Student: An arginine on a helix of the bacterial putative quinol monooxygenase YgiN stands out at this site, because a nanobody both rests against it and hydrogen-bonds to it.

The target sequence is MRTMVHVIATINLKPDTRTAFLALFHELVPKVLEEDGCISYTPTIDVDANLGDVQDGGREHTVTVVEAWESVEHLQAHLVAPHMNEYREQVKDMVTDMKVQVLAPA

The starting nanobody is QLQLVESGGGLVQAGGSMRLSCAASGFIEGYQVGWHRQAPGKQRELVAKIFKGFIDYDDSVKGRFTISRDNTKNTVYLQMNSLKVEDTAVYYCAAEDLLKIPDSDYWGQGTQVTVSS

Predicted structure:
Amino acid sequence: MRTMVHVIATINLKPDTRTAFLALFHELVPKVLEEDGCISYTPTIDVDANLGDVQDGGREHTVTVVEAWESVEHLQAHLVAPHMNEYREQVKDMVTDMKVQVLAPA
Amino acid sequence: QLQLVESGGGLVQAGGSMRLSCAASGFIEGYQVGWHRQAPGKQRELVAKIFKGFIDYDDSVKGRFTISRDNTKNTVYLQMNSLKVEDTAVYYCAAEDLLKIPDSDYWGQGTQVTVSS
């Protein structure tokens, strides 16, 4: 039985590249949303919600992609999609680090 | 750092078969692994690649070459059948982490395949 997964991808960027990165990313999003098994695919940035110390400080050079996929297998297929290969080449000189969490509903 | 070692190359007559091996020094399962080849005077070209259950082949080798992996041995194979003289090249194994940007590809040293008529 396949279980949906949430994905949190944290992308750290070189200074002064976030706007250009997001422009490229916004062109990518419609292509990802057409993939089989993509439930949602949303680039985000930090916002100050005035929650005090419980909220981590804003990260000015970070884009967090919040995703949902029908299964791990759909996520794996996404990683080898042609538009993802193109995207990686387009942004490689902007990205300094990337971390991914793959999460199941508990 | 991940190290890749190709083996299994050599001389073979046209129409023959050969199996290349790409042995990894560590965990390979999370990488996309590809076989590339470079003929004299040509640019290096992708031949086949595998990531989990996803496999892709260059049109020139479809139906003749089969890529596979054995995760328990950290090894990826290229079975080459119905070999042609134009398959003569140095064959390289490469591993790519699709979750990491900037890219940190790992390459083997290559193994020569020579197909004689």

How do they meet?

Tutor: That arginine is target R88, held by binder L98 in the CDR3 loop. CDR3 also reaches target L79, K92 and V95, while CDR2 covers a helical patch of target Q76, A77, L79 and V80. Every structure and binding effect here is computed by a model, and none is measured.

Student: The first step makes the binder swaps L98->T and L99->W. Both leucines touch target L79, and L98 also lies against R88, bonding to it through the backbone. What happens?

Tutor: The pair scores far below the start, and the model cannot place the nanobody with confidence. Threonine offers less nonpolar surface and tryptophan needs more room, so either might spoil the fit.

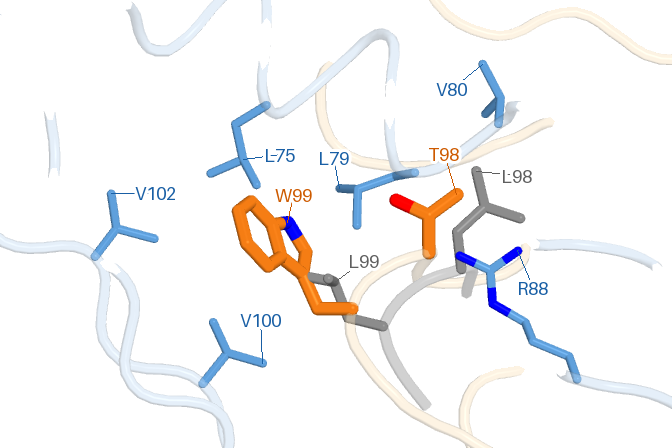
Binder L98->T and L99->W near target L79, V80 and R88, with old side chains gray, new ones orange and target residues blue. In every panel, a dashed line is a polar contact in that particular model; the text follows the consensus of the predictions, so the two can differ.

Student: What if L99->W comes with L98->E, putting an acid where leucine meets target L79 and R88?

Tutor: That is predicted to weaken binding greatly, with no reliable pose. Glutamate can pair with arginine, but here its charge might be pressed against the nonpolar target L79. The tryptophan remains a suspect too.

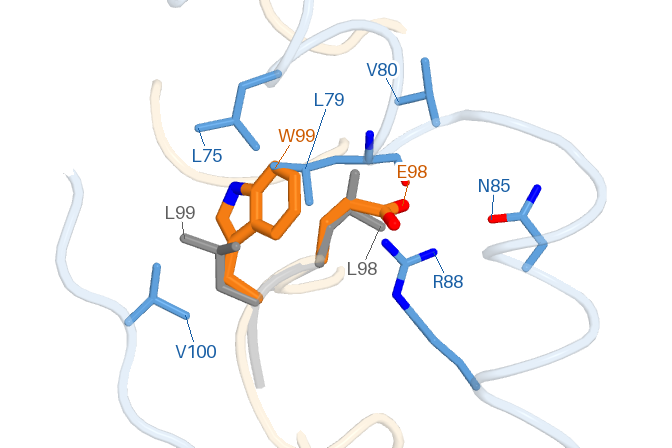
Binder L98->E and L99->W overlaid on the earlier pose, near target L79, N85 and R88.

Student: Next, L98->T is paired with P102->Q. The leucine contacts target L79 and R88, while the proline only grazes target K92.

Tutor: By the model, this design is far less likely to bind, and its placement is uncertain. Binder L99 is intact this time, which adds suspicion to the loss of L98, though removing proline could also loosen the loop.

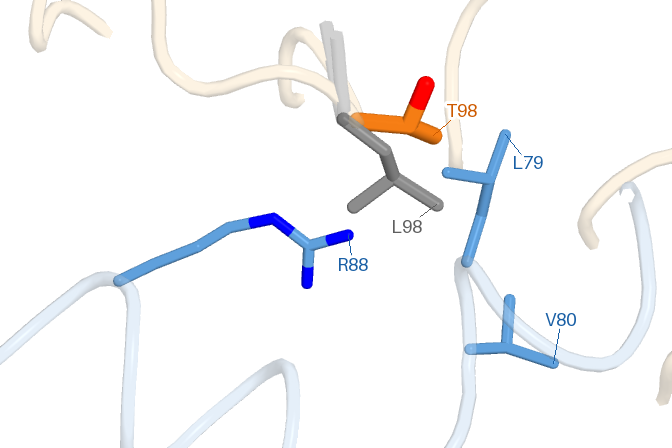
Binder L98->T overlaid on the earlier pose, beside target L79, V80 and R88.

Student: And K52->Q with P102->F? The lysine lies against target Q76, and the proline brushes target K92.

Tutor: It scores far below the start. No dependable pose emerges, so contacts cannot say whether the shorter side chain in CDR2 or the new ring in CDR3 is responsible.

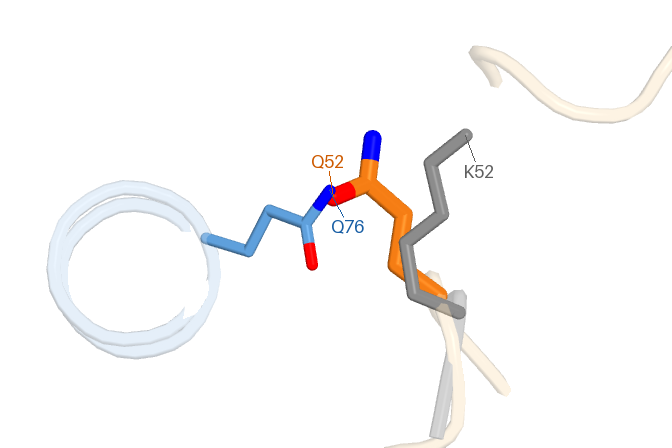
Binder K52->Q overlaid on the earlier pose, beside target Q76.

Student: Binder F51 covers target Q76, L79 and V80, and binder F54 covers target Q76, A77 and V80. How do F51->L and F54->L fare?

Tutor: They are predicted to diminish binding sharply, leaving the complex poorly defined. Leucine is still hydrophobic, so I infer that at least one position needs the reach or flat face of a ring.

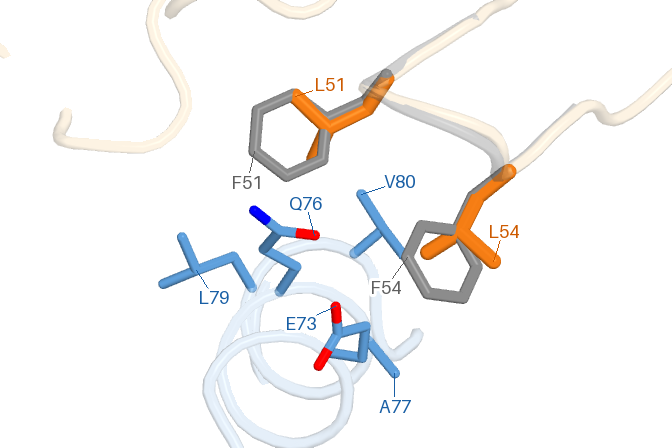
Binder F51->L and F54->L overlaid on the earlier pose, near target Q76, A77, L79 and V80.

Student: Suppose those phenylalanines around target Q76 and V80 change by F51->W and F54->I.

Tutor: The result falls far below the start, without a trustworthy pose. Tryptophan may be too broad for this helix surface, or branched isoleucine may sit awkwardly in the loop.

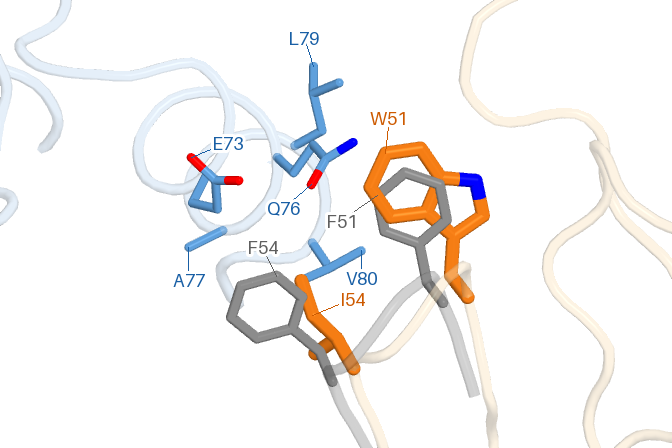
Binder F51->W and F54->I near target Q76, A77, L79 and V80.

Student: What about F51->Y and L99->Y, at two positions that share target L79?

Tutor: That is predicted to weaken binding, though less severely. Binder Y51 keeps target Q76, L79 and V80, and binder Y99 touches target V100 as well as L79. Those contacts don't explain the drop. Perhaps a hydroxyl loses its water without finding a new partner.

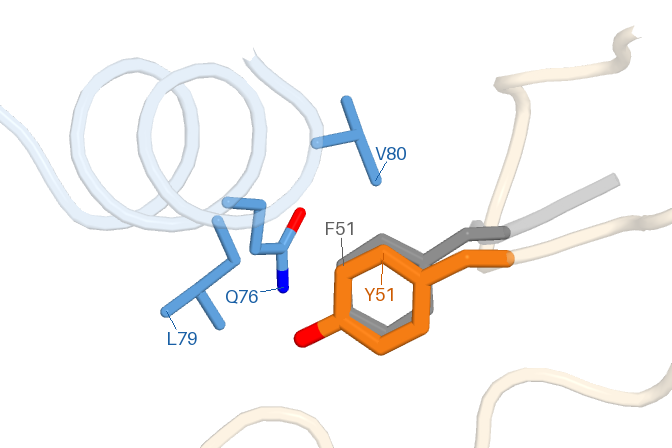
Binder F51->Y beside target Q76, L79 and V80.

Student: Now come K52->L, at the contact with target Q76, and L98->W, at the contact with target L79 and R88.

Tutor: The model finds this variant much less likely to bind and gives it no convincing position. Tryptophan might overfill the leucine's space, although the loss of lysine could matter as well.

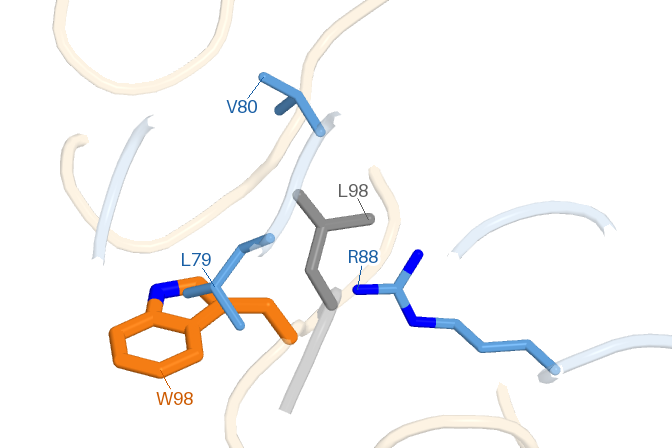
Binder L98->W overlaid on the earlier pose, near target L79, V80 and R88.

Student: How about F54->L with D105->E? The ring touches target Q76, A77 and V80, while the aspartate has no lasting contact.

Tutor: It scores about level with the start, which remains the current lead. Binder L54 keeps only target A77, so the ring seems dispensable here, unless E105 compensates. That points toward F51->L as the likelier problem in the earlier double-leucine step.

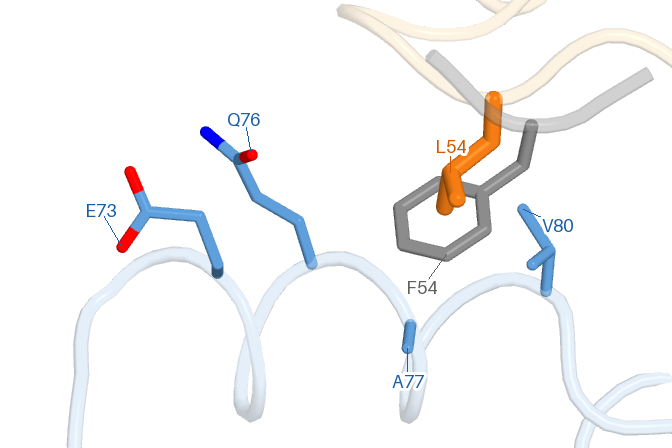
Binder F54->L near target E73, Q76, A77 and V80.

Student: F51->T and F54->H put polar groups where the rings cover the target helix from Q76 to V80. What follows?

Tutor: Predicted binding is much weaker, and the pose is unresolved. A small threonine would probably leave target L79 and V80 poorly covered, but its effect cannot be separated from the histidine's.

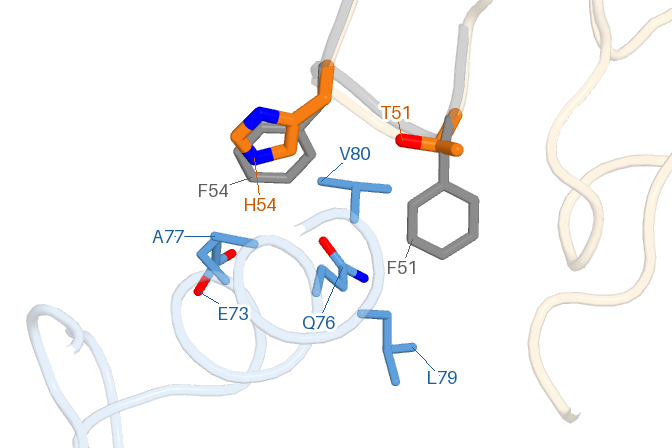
Binder F51->T and F54->H overlaid on the earlier pose, near target Q76, A77, L79 and V80.

Student: Then F51->L with L98->Y? Both old residues touch target L79, with F51 also on target Q76 and V80, and L98 on target R88.

Tutor: This pair scores far below the current lead, with no settled arrangement. Reshaping both side chains may disrupt how the two loops close around target L79.

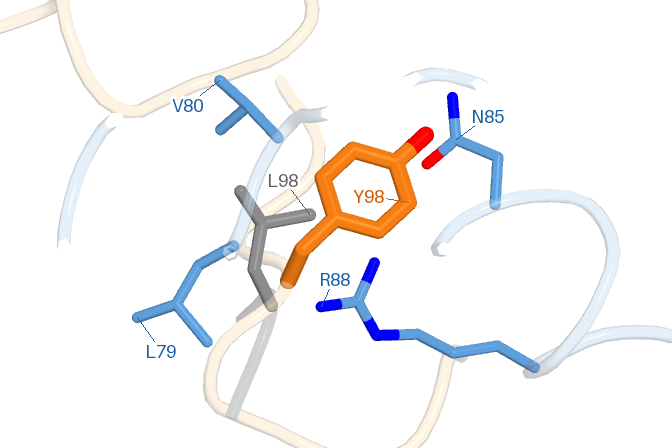
Binder L98->Y near target L79, V80, N85 and R88.

Student: The next step is D56->E in CDR2 with D105->E in CDR3. Neither aspartate touches the target consistently.

Tutor: Together they are predicted to strengthen binding, and both carry forward into the current lead. Neither glutamate makes a stable contact either, so there is no direct explanation. In this design, though, binder L99 also reaches target V100, and binder I101 adds target R88 and M98. The longer acids might subtly reposition the loops.

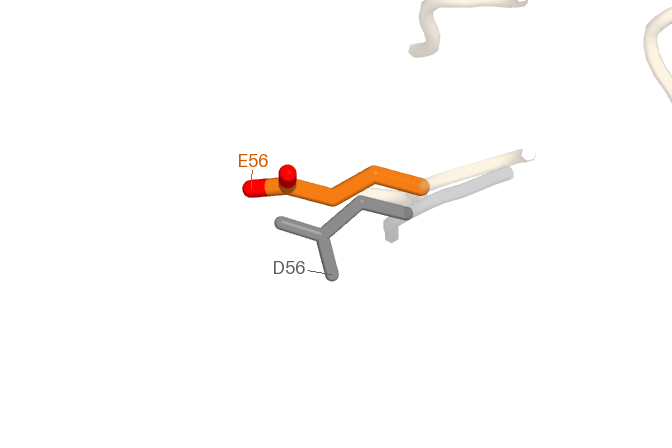
Binder D56->E, with no target residue near enough to be drawn.

Student: From that lead, what do L99->F and I101->T do? The leucine meets target L79 and V100, and the isoleucine meets target R88, K92, V95 and M98.

Tutor: They score below the current lead. Binder F99 keeps the same partners, but T101 merely skims target V95. Lost hydrophobic packing at position 101 is a plausible cause, though the phenylalanine may contribute.

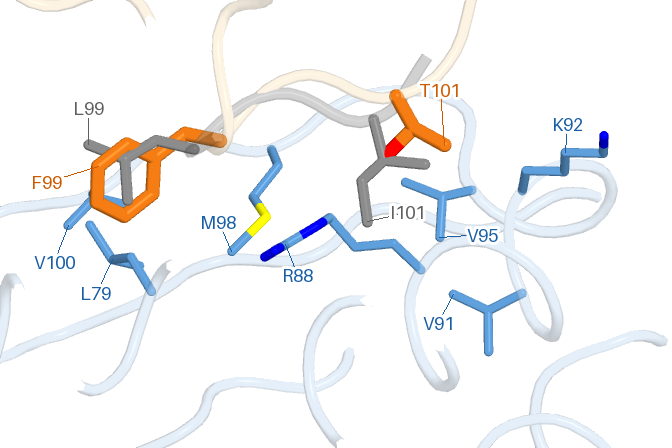
Binder L99->F and I101->T near target L79, R88, K92, V95, M98 and V100.

Student: And F51->R with F54->Y, replacing the rings on target Q76, A77, L79 and V80?

Tutor: The model makes binding far less likely and cannot settle on a pose. Arginine would bring a charge against target L79 and V80, which looks costlier than the added hydroxyl, but the step tests both at once.

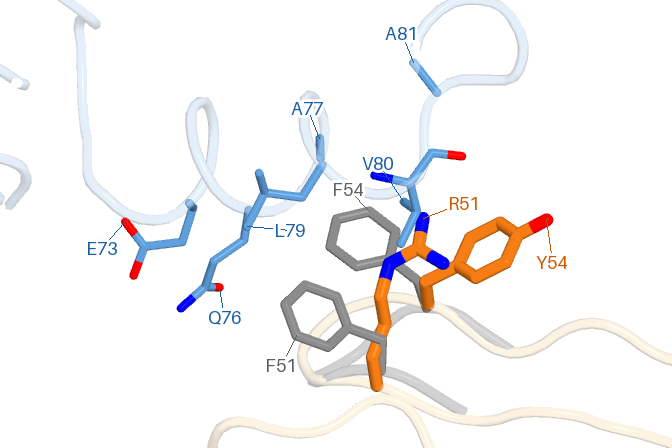
Binder F51->R and F54->Y overlaid on the earlier pose, near target Q76, A77, L79 and V80.

Student: What of E96->Q and P102->V? Binder E96 has no regular partner, and in the current lead the proline lightly touches target V95 and T96.

Tutor: These are predicted to boost binding greatly, so both join the current lead. Binder Q96 grazes target R88, and binder V102 brushes target K92, V95 and T96. The unchanged binder I101 also gains target Y87 and V91. Replacing proline or removing the charge may let the loop seat that isoleucine more deeply, but neither swap can take the credit alone.

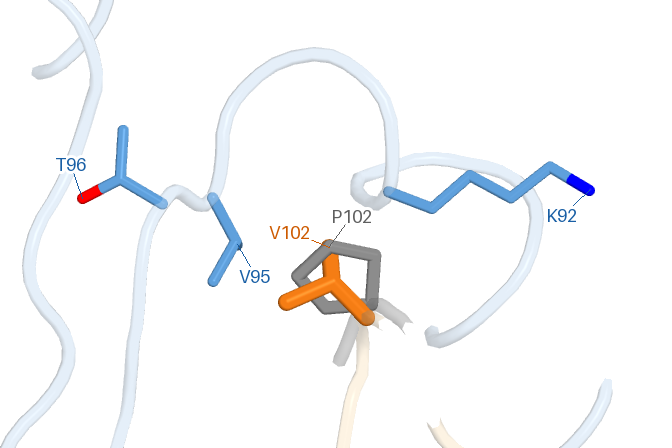
Binder P102->V beside target K92, V95 and T96.

Student: On that background come F51->Y and F54->K. The rings still share target Q76 and V80, with F51 also on target L79 and F54 on target A77.

Tutor: The variant scores far below the current lead. Binder Y51 retains its partners, while K54 touches only target A77. Leucine kept just that contact without an evident cost, so the lysine's charge or the tyrosine's hydroxyl may matter more than the lost packing.

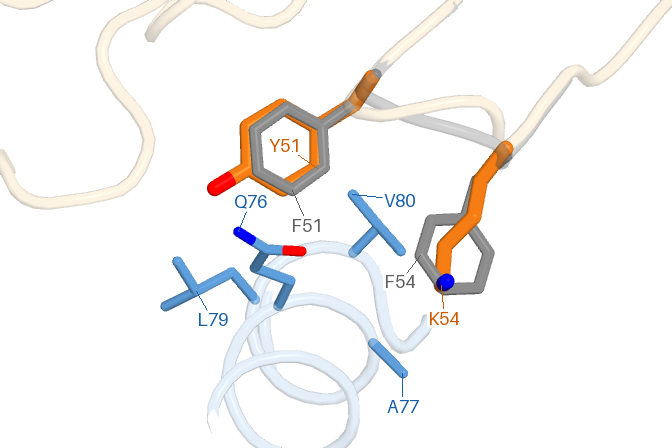
Binder F51->Y and F54->K near target Q76, A77, L79 and V80.

Student: How do L99->Y and K100->R compare? Binder L99 sits on target L79 and V100, and binder K100 just reaches target R88 and M98.

Tutor: They are predicted to diminish binding substantially. The tyrosine keeps the leucine's partners, and the arginine adds only a faint touch on target D97, so contacts leave the loss unexplained. Every step with an aromatic at binder position 99 loses ground, hinting that leucine fits better, though each includes another swap.

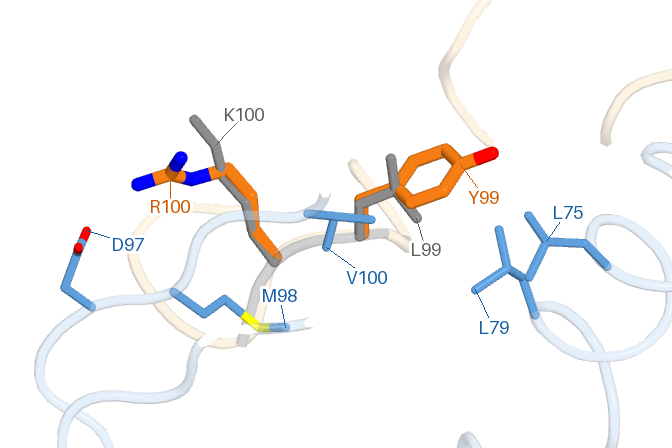
Binder L99->Y and K100->R near target L79, D97, M98 and V100.

Student: And L98->I with I101->F? The leucine holds target L79 and R88, and the isoleucine nestles among target Y87, R88, V91, K92, V95 and M98.

Tutor: That design is much less likely to bind, by the model. Binder I98 keeps target L79 and the backbone hydrogen bond, but no longer packs against R88. Binder F101 keeps all the same neighbours. Branching nearer the backbone may cost the arginine packing, or the ring may crowd its pocket.

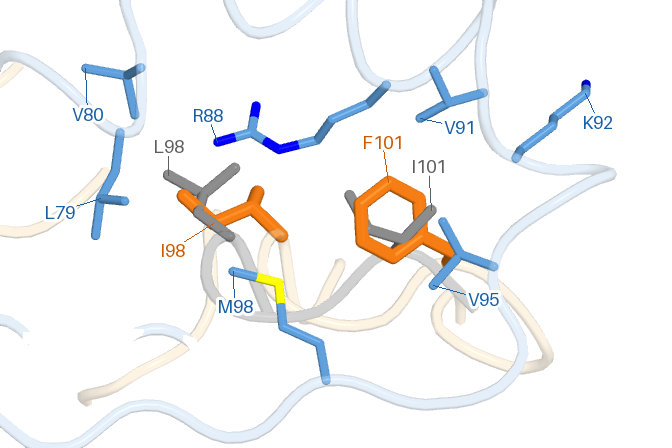
Binder L98->I and I101->F near target L79, R88, V91, K92, V95 and M98.

Student: Which design comes out best overall?

Tutor: The one carrying D56->E, E96->Q, P102->V and D105->E. It scores far above the start and has a confidently predicted interface.

Its sequence is QLQLVESGGGLVQAGGSMRLSCAASGFIEGYQVGWHRQAPGKQRELVAKIFKGFIEYDDSVKGRFTISRDNTKNTVYLQMNSLKVEDTAVYYCAAQDLLKIVDSEYWGQGTQVTVSS

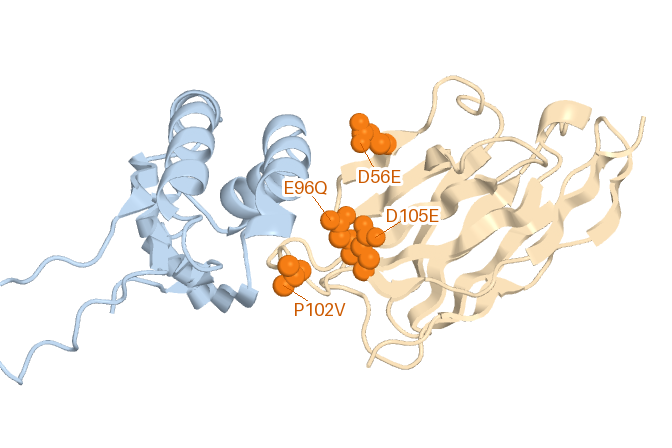
The whole final complex, with the target pale blue, the binder pale orange and side chains that differ from the start as orange spheres.

Student: So what does this target want from a binder?

Tutor: The predictions favor closely fitted hydrophobic side chains on its helices. In CDR2, that means phenylalanine at 51 over target Q76, L79 and V80, supported by binder K52 and F54, although position 54 appears to tolerate leucine. In CDR3, they favor leucine at 98 against target L79 and R88, with its backbone hydrogen bond, leucine at 99 against target L79 and V100, and isoleucine at 101 among target Y87, V91, V95 and M98.

They disfavor pairs of swaps that put polar, charged, bulkier or differently branched residues at binder positions 51, 98, 99 and 101, even when the contacts survive. The predicted gains come from keeping that core and adjusting its surroundings, with glutamates at binder 56 and 105, and glutamine at 96 together with valine at 102.